Interviewer: What is the target?

Designer: An Imm-5-like domain-containing protein, possibly just one domain of it. The site is a mostly helical surface flanked by loops.

Interviewer: The target sequence is MNKPTKFKLVWTKEDKPIIELVEKTDQKTLAKWAIDCAERVMPFFEQNFPKDKRPRNAIKTLQDWIDTGVFKMSVIRKASLDAHSAARDVGKDNPARSAARTAGQAVATAHVPTHSLGAAKYALQAVYRATNPTDAEPSVAKERNWQYKHLCNLRKTK

The starting 63-residue minibinder is MSLLKGYKWSEVKDIFALYEAIKALRKEGLSSKEIKKVLHKELKNSPNFSKDEIDMQVEIFRQ

Modelled complex:
């Protein structure tokens, strides 16, 4: 078995269909998508750190923006900062860290819609880190496919 | 290549401040590759970002 490569956060060829779809999708739909991507991996954080609500609070903050349309930079920024602080409290290479960063990136979608791509990518990193080395790349590919199909569905059912 | 004169790099502590830094560097005409190089240098000792996280954020902002 060859040495497994580290998961790379930079975009690869496999990410191109999602990137192209995101470029054609409105910000509110991308915010919903970012929440759903985050929800797929939130168990990695919440099962291990059930009392730390910072990542969940970021998701709630994004949902509040979706529901109200009210944008306050201080609220969005604080929610994102708190989620990323939760990630820093977790050890490196831990899927819980990636899940917390997913939430922090997701809430930034209210500011700039392409932050939803960052949320999706951190969610793939969480899957990679949570999966045995032999199965990690196939599991990431399966999750990426779900992310793509799910965004297609959200764009249809607006 | 010129750096942003007087930029407060120590204040770049979150993805929102990083976004503003990237935007400022793009306004100066830097390519994504050049922006990554500047950020890797200026944020080398930052506890807030790894190189991979910086690179992802630069690519996100290209939109």
């Amino acid at each position: 078995m060859n040495k497994p490569t580290k998961f790379k956060l930079v975009w690869t060829k496999e990410d191109k269909p999602i990137i192209e779809l995101v470029e054609k999708t409105d910000q509110k739909t991308l915010a919903k998508w970012a929440i759903d991507c985050a929800e797929r991996v939130m168990p990695f954080f919440e099962q291990n750190f059930p009392k730390d609500k910072r990542p969940r609070n970021a998701i709630k903050t994004l949902q509040d923006w979706i529901d109200t349309g009210v944008f306050k930079m201080s609220v969005i920024r604080k929610a994102s900062l708190d989620a990323h602080s939760a990630a820093r409290d977790v050890g490196k290479d831990n899927p819980a860290r990636s899940a917390a960063r997913t939430a922090g990136q997701a809430v930034a979608t209210a500011h700039v819609p392409t932050h939803s791509l960052g949320a999706a990518k951190y969610a793939l990193q969480a899957v990679y880190r949570a999966t045995n080395p032999t199965d990690a790349e196939p599991s990431v590919a399966k999750e990426r496919n779900w992310q793509y199909k799910h965004l297609c569905n959200l764009r249809k059912t607006k | 290549m010129s750096l942003l004169k007087g930029y407060k790099w120590s204040e770049v502590k979150d993805i929102f401040a990083l976004y503003e830094a990237i935007k400022a560097l793009r306004k100066e005409g830097l390519s994504s590759k050049e922006i990554k190089k500047v950020l890797h240098k200026e944020l080398k000792n930052s506890p807030n970002f790894s190189k991979d996280e910086i690179d992802m954020q630069v690519e996100i902002f290209r939109q």

How do they meet?

Designer: Binder helix 1 and the preceding loop lie near target R77 and H111, while binder helix 3 runs past target L9, W11 and Y122. Every structure and binding outcome here is a prediction, with nothing measured. Each mutant is compared with its parent, the best design so far.

Interviewer: What does D52V do?

Designer: Computed binding drops steeply. D52, in helix 3, rests against target L9, but the valine mutant has no reliable placement. That contact alone doesn't explain the loss; β-branched valine may suit the helix poorly.

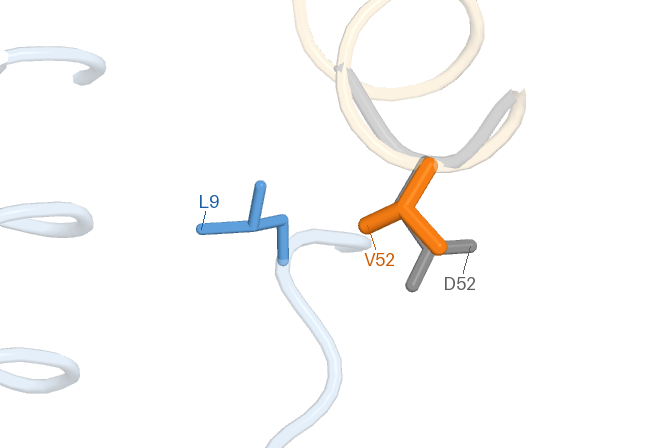
D52V overlaid on the parent's pose beside target L9, with the old side chain gray, the new orange and target residues blue. Only one of the repeated predictions is pictured each time, with dashes for its possible hydrogen bonds; the text goes by what most predictions agree on, which may be fewer bonds.

Interviewer: And F16T/E53M?

Designer: Predicted binding falls sharply, and the pose becomes uncertain. F16 nestles among target M73, I76, R77, S80, A108 and H111, while E53 salt-bridges target R101 and hydrogen-bonds Y122. Threonine is much smaller and methionine uncharged, so either could be responsible.

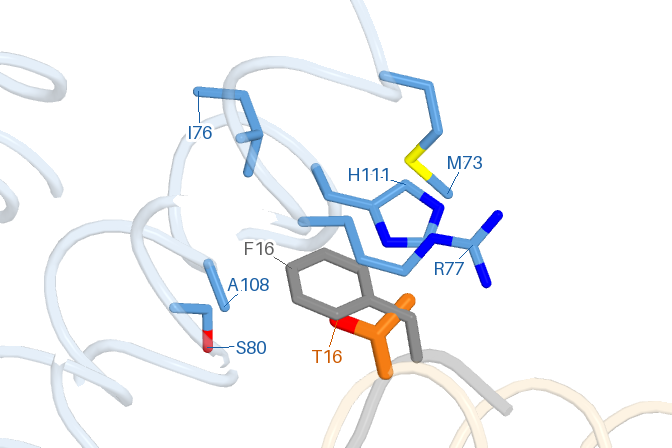
F16T with target M73, I76, R77, S80, A108 and H111.

Interviewer: How about Y19L/E59V?

Designer: Computed binding goes down. Leucine only grazes target H111 and V112, which the longer tyrosine covers, while V59 keeps the contact with target W11. Binder Q57 also loses its hydrogen bond to target Q105.

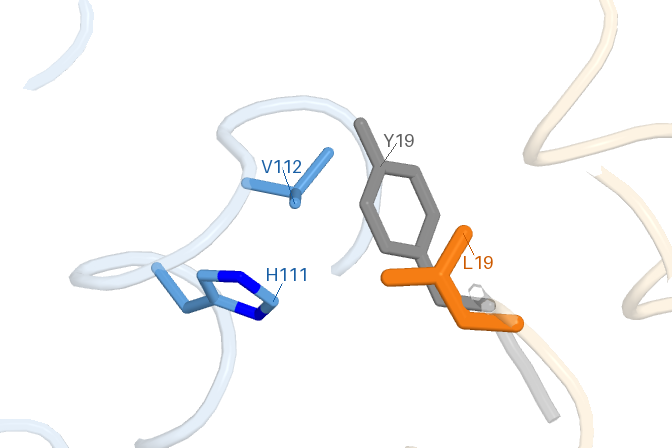
Y19L with target H111 and V112.

Interviewer: What happens with I60M?

Designer: Computed binding goes up, making this the parent. Methionine keeps isoleucine's packing against target W11 and T114 and adds H115 and L117, probably through its longer, flexible reach. Its backbone hydrogen bond to T114 disappears, but binder M56 gains one to target W11.

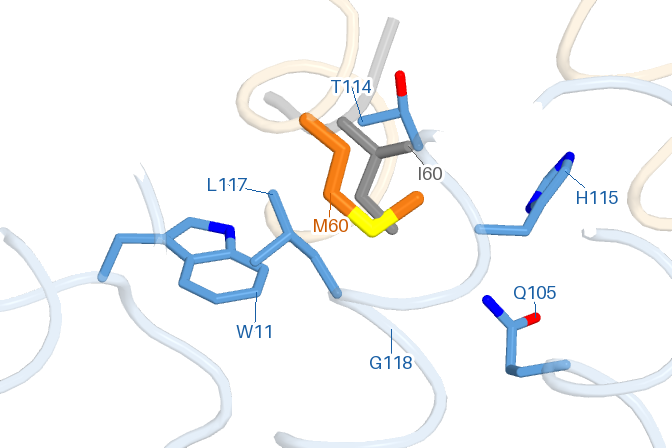
I60M with target W11, T114, H115 and L117.

Interviewer: And D14H/M56I?

Designer: There is a large fall in predicted binding, with no dependable pose. Histidine removes the charge that pairs D14 with target R77. Isoleucine shortens M56, which spans target L9, W11, K121 and Y122. Their effects can't be separated.

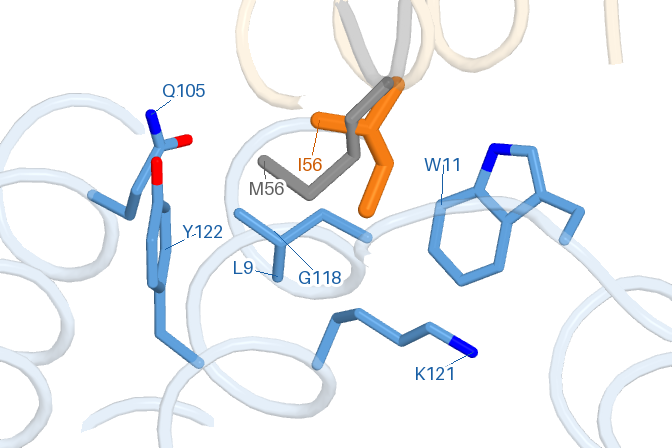
M56I with target L9, W11, K121 and Y122.

Interviewer: What about E53N/E59Q?

Designer: Modelled binding declines. N53 keeps the hydrogen bond to target Y122 but loses the R101 salt bridge. Q59 adds contact with target V10 and a hydrogen bond to W11's backbone, while binder M56 loses its hold on W11. The gains apparently don't cover the losses.

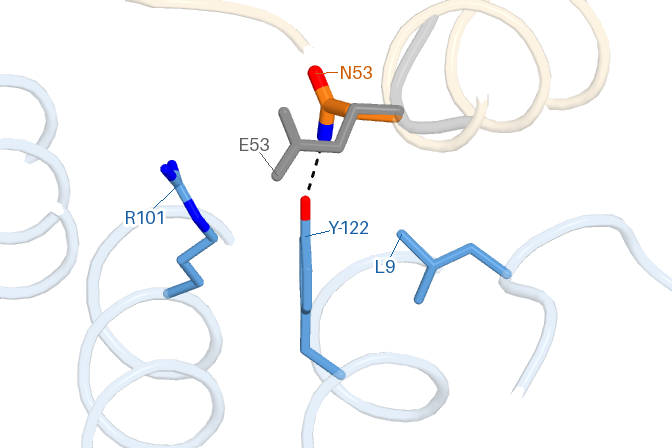
E53N with target L9, R101 and Y122.

Interviewer: And E20D/E53D?

Designer: Computed binding goes far down, leaving no trustworthy pose. Both keep their charge but shorten. E20 only brushes target H111, whereas E53 reaches R101 and Y122. Lost reach may matter, as may aspartate's weaker preference for helices.

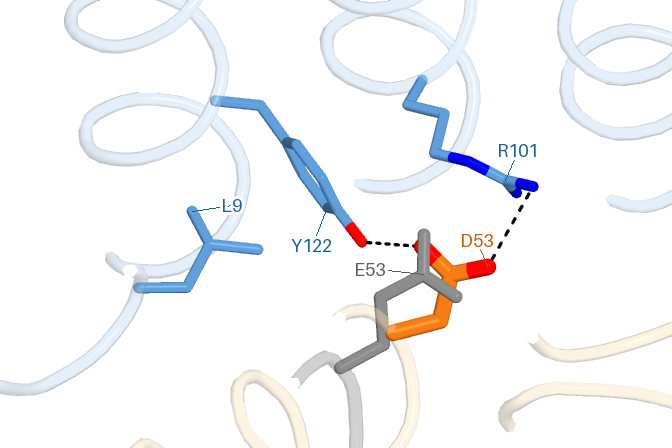
E53D with target L9, R101 and Y122.

Interviewer: How does K5L/Q57Y fare?

Designer: Predicted binding rises, and both mutations carry forward. Loop position 5 has no steady target contact either way, and Y57 keeps glutamine's hydrogen bond to target Q105. Binder M60 gains target G118 and regains its T114 backbone bond, while binder F16 trades target I76 for L81. Tyrosine may reseat the interface, but its effect isn't isolated.

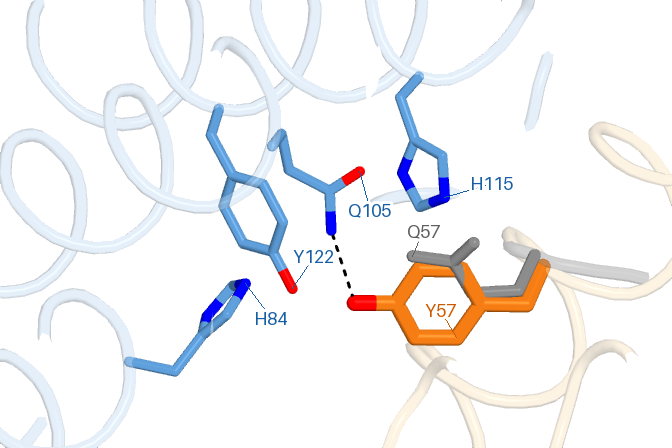
Q57Y with target H84, Q105, H115 and Y122.

Interviewer: What does D14N do?

Designer: It sends computed binding far down, and no convincing pose remains. In this parent, D14 simply lies against target L81, which doesn't explain the fall. Asparagine is similar in size but neutral, so charge near target R77, its earlier partner, probably matters.

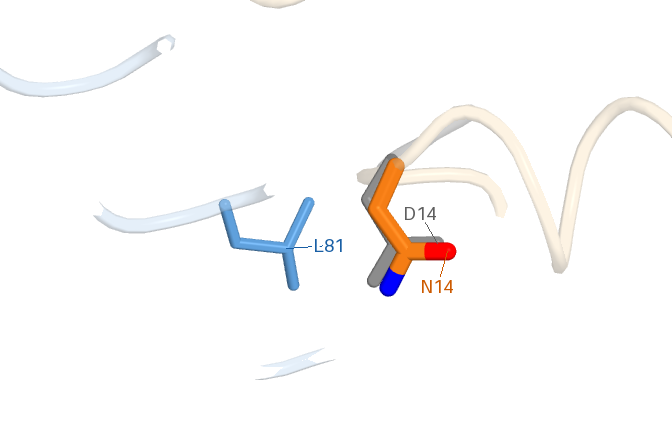
D14N overlaid on the parent's pose beside target L81.

Interviewer: And M56L/F61N?

Designer: Modelled binding drops heavily. L56 still touches target L9 and W11 but loses Y122 and the W11 backbone bond. F61 covers target V112 and H115, whereas small, polar asparagine just skims V112 and T114. Both losses could contribute.

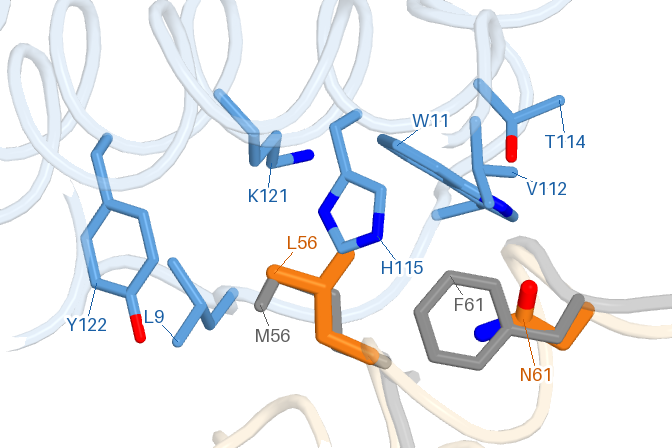
M56L/F61N with target L9, W11, V112, H115 and Y122.

Interviewer: What about R62K?

Designer: Computed binding holds about level, so the parent stays. Both residues are positive, and neither steadily contacts the target from this terminal loop.

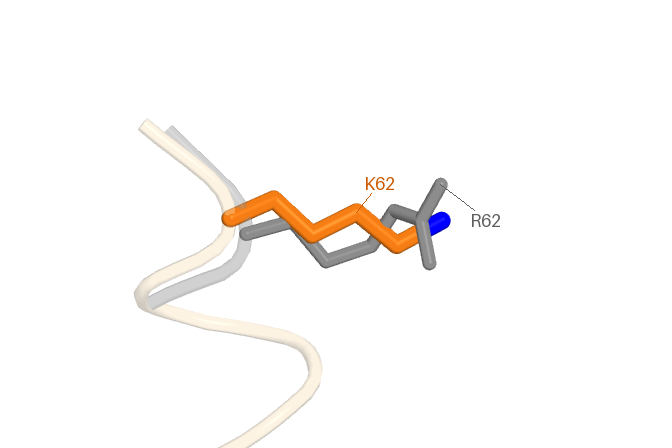
R62K, with no target residue near enough to draw.

Interviewer: And P47K?

Designer: Predicted binding hardly moves, and again the parent stays. This loop position makes no lasting target contact as proline or lysine, which may explain its tolerance.

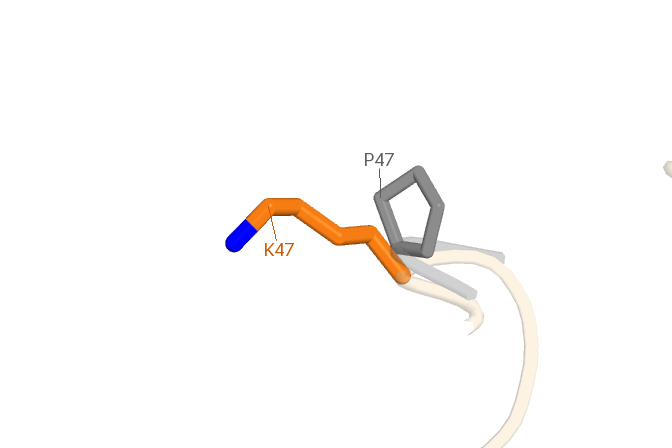
P47K, with no target residue within drawing range.

Interviewer: How about D52E/F61L?

Designer: Computed binding goes down. Where D52 only grazes target L9, the longer glutamate packs against K8 and L9 and hydrogen-bonds L9's backbone. But L61 loosens phenylalanine's contact with target V112 and H115, and binder M60 trades target G118 for L117. Losing the ring is a plausible cause.

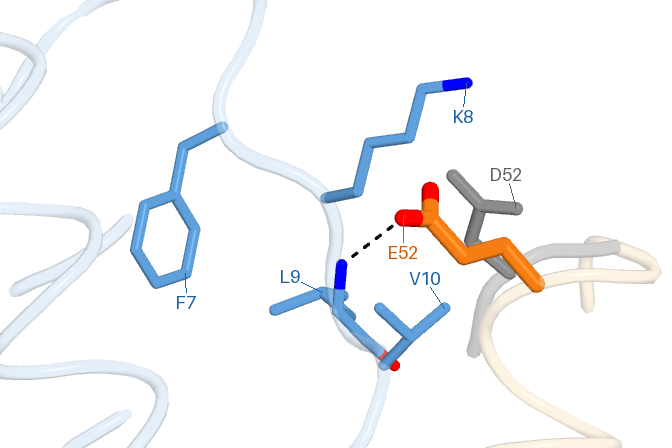
D52E with target F7, K8, L9 and V10.

Interviewer: And E53L/Y57I?

Designer: Predicted binding plunges, with no reliable pose. These hydrocarbon side chains can't reproduce E53's bonds to target R101 and Y122, or Y57's to target Q105.

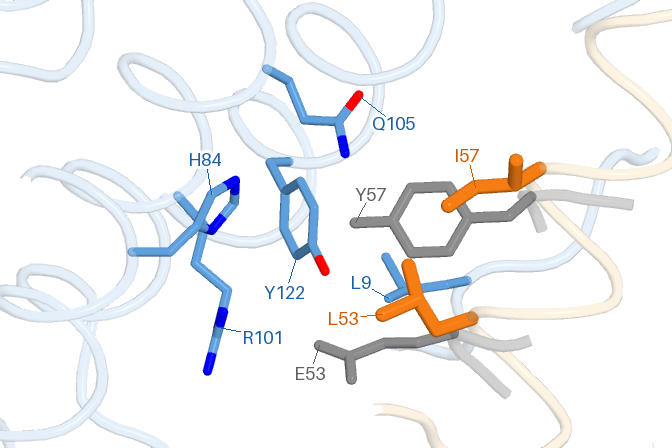
E53L/Y57I with target R101, Q105 and Y122.

Interviewer: What happens with I15E/E53W?

Designer: Computed binding ends up much lower. E15 exchanges packing against target H115 for hydrogen bonds to S80 and H84. W53 touches target L9 and still bonds to Y122, but loses the R101 salt bridge, and binder M56 slips off Y122. Tryptophan's bulk may be disruptive, though either mutation could be the cause.

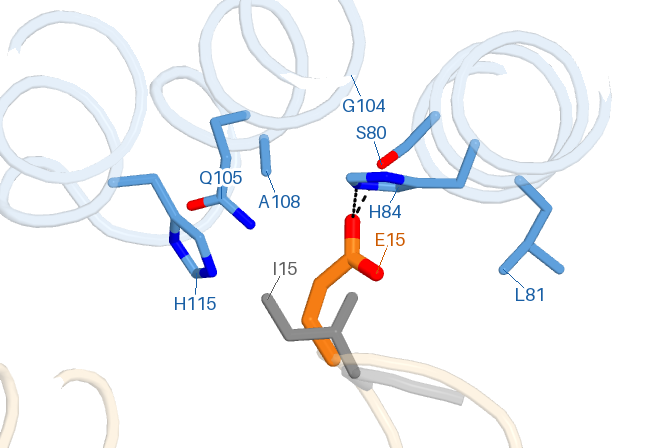
I15E with target S80, H84 and H115.

Interviewer: And Y57L?

Designer: Modelled binding goes down a long way. Leucine can't form tyrosine's hydrogen bond and scarcely reaches target Q105, and binder M60 loses its backbone bond to target T114. Since glutamine also bonds to Q105, a long side chain with a polar tip seems preferred.

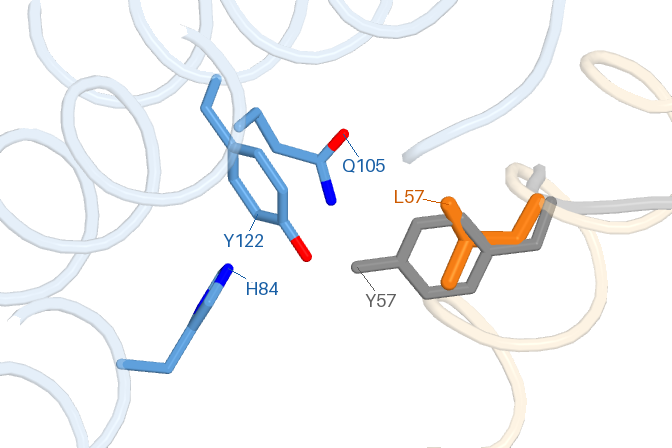
Y57L with target H84, Q105 and Y122.

Interviewer: What about I15P/E59V?

Designer: Computed binding goes up, and both are kept. Isoleucine's packing against target H115 gives way to proline's light contact with L81, H84 and H115, while V59 stays against target W11. These contacts don't explain the gain. Proline may steady the start of helix 1, or valine may suit W11's ring. E59V's presence here also hints that Y19L drove the earlier decline, though the parents differ.

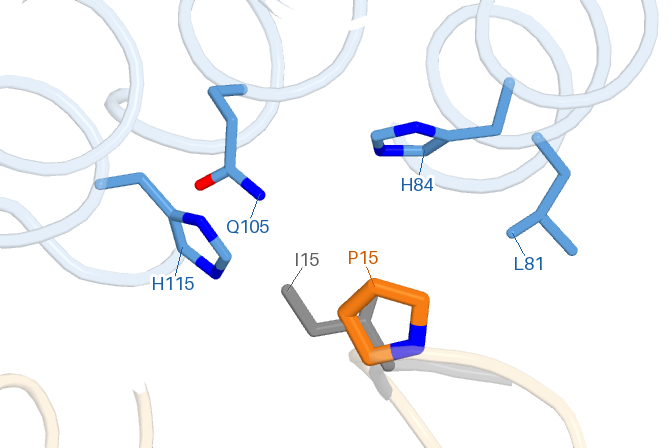
I15P with target L81, H84, Q105 and H115.

Interviewer: Which design is best overall?

Designer: The one carrying K5L/I15P/Q57Y/E59V/I60M, with a confidently modelled interface and predicted binding far above the start. Its sequence is MSLLLGYKWSEVKDPFALYEAIKALRKEGLSSKEIKKVLHKELKNSPNFSKDEIDMYVVMFRQ

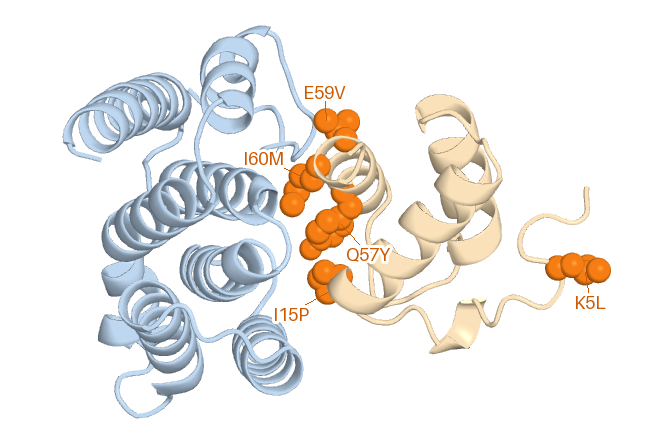
The final complex, with the target pale blue, the binder pale orange and side chains changed from the start as orange spheres.

Interviewer: So what does this target want?

Designer: The predictions favor aspartate at binder position 14 near target R77, methionine at 60 across target W11, T114 and H115, and tyrosine at 57 bonding to target Q105. Single mutations support each choice.

Paired mutations give weaker support for aromatic rings at binder 16, 19 and 61, covering the target around M73, H111, V112 and H115, and for methionine at 56 across target L9, W11 and Y122. Glutamate appears preferred at 53, where it ends up bonding to target Y122 without the R101 salt bridge. Proline at 15 and valine at 59 work together. Position 47 looks tolerant, and so does 62 for lysine, although R62 salt-bridges target E23 in the final model.

The predictions argue against valine at binder 52, neutralizing 14, removing the polar tip at 57 and shrinking the aromatic side chains.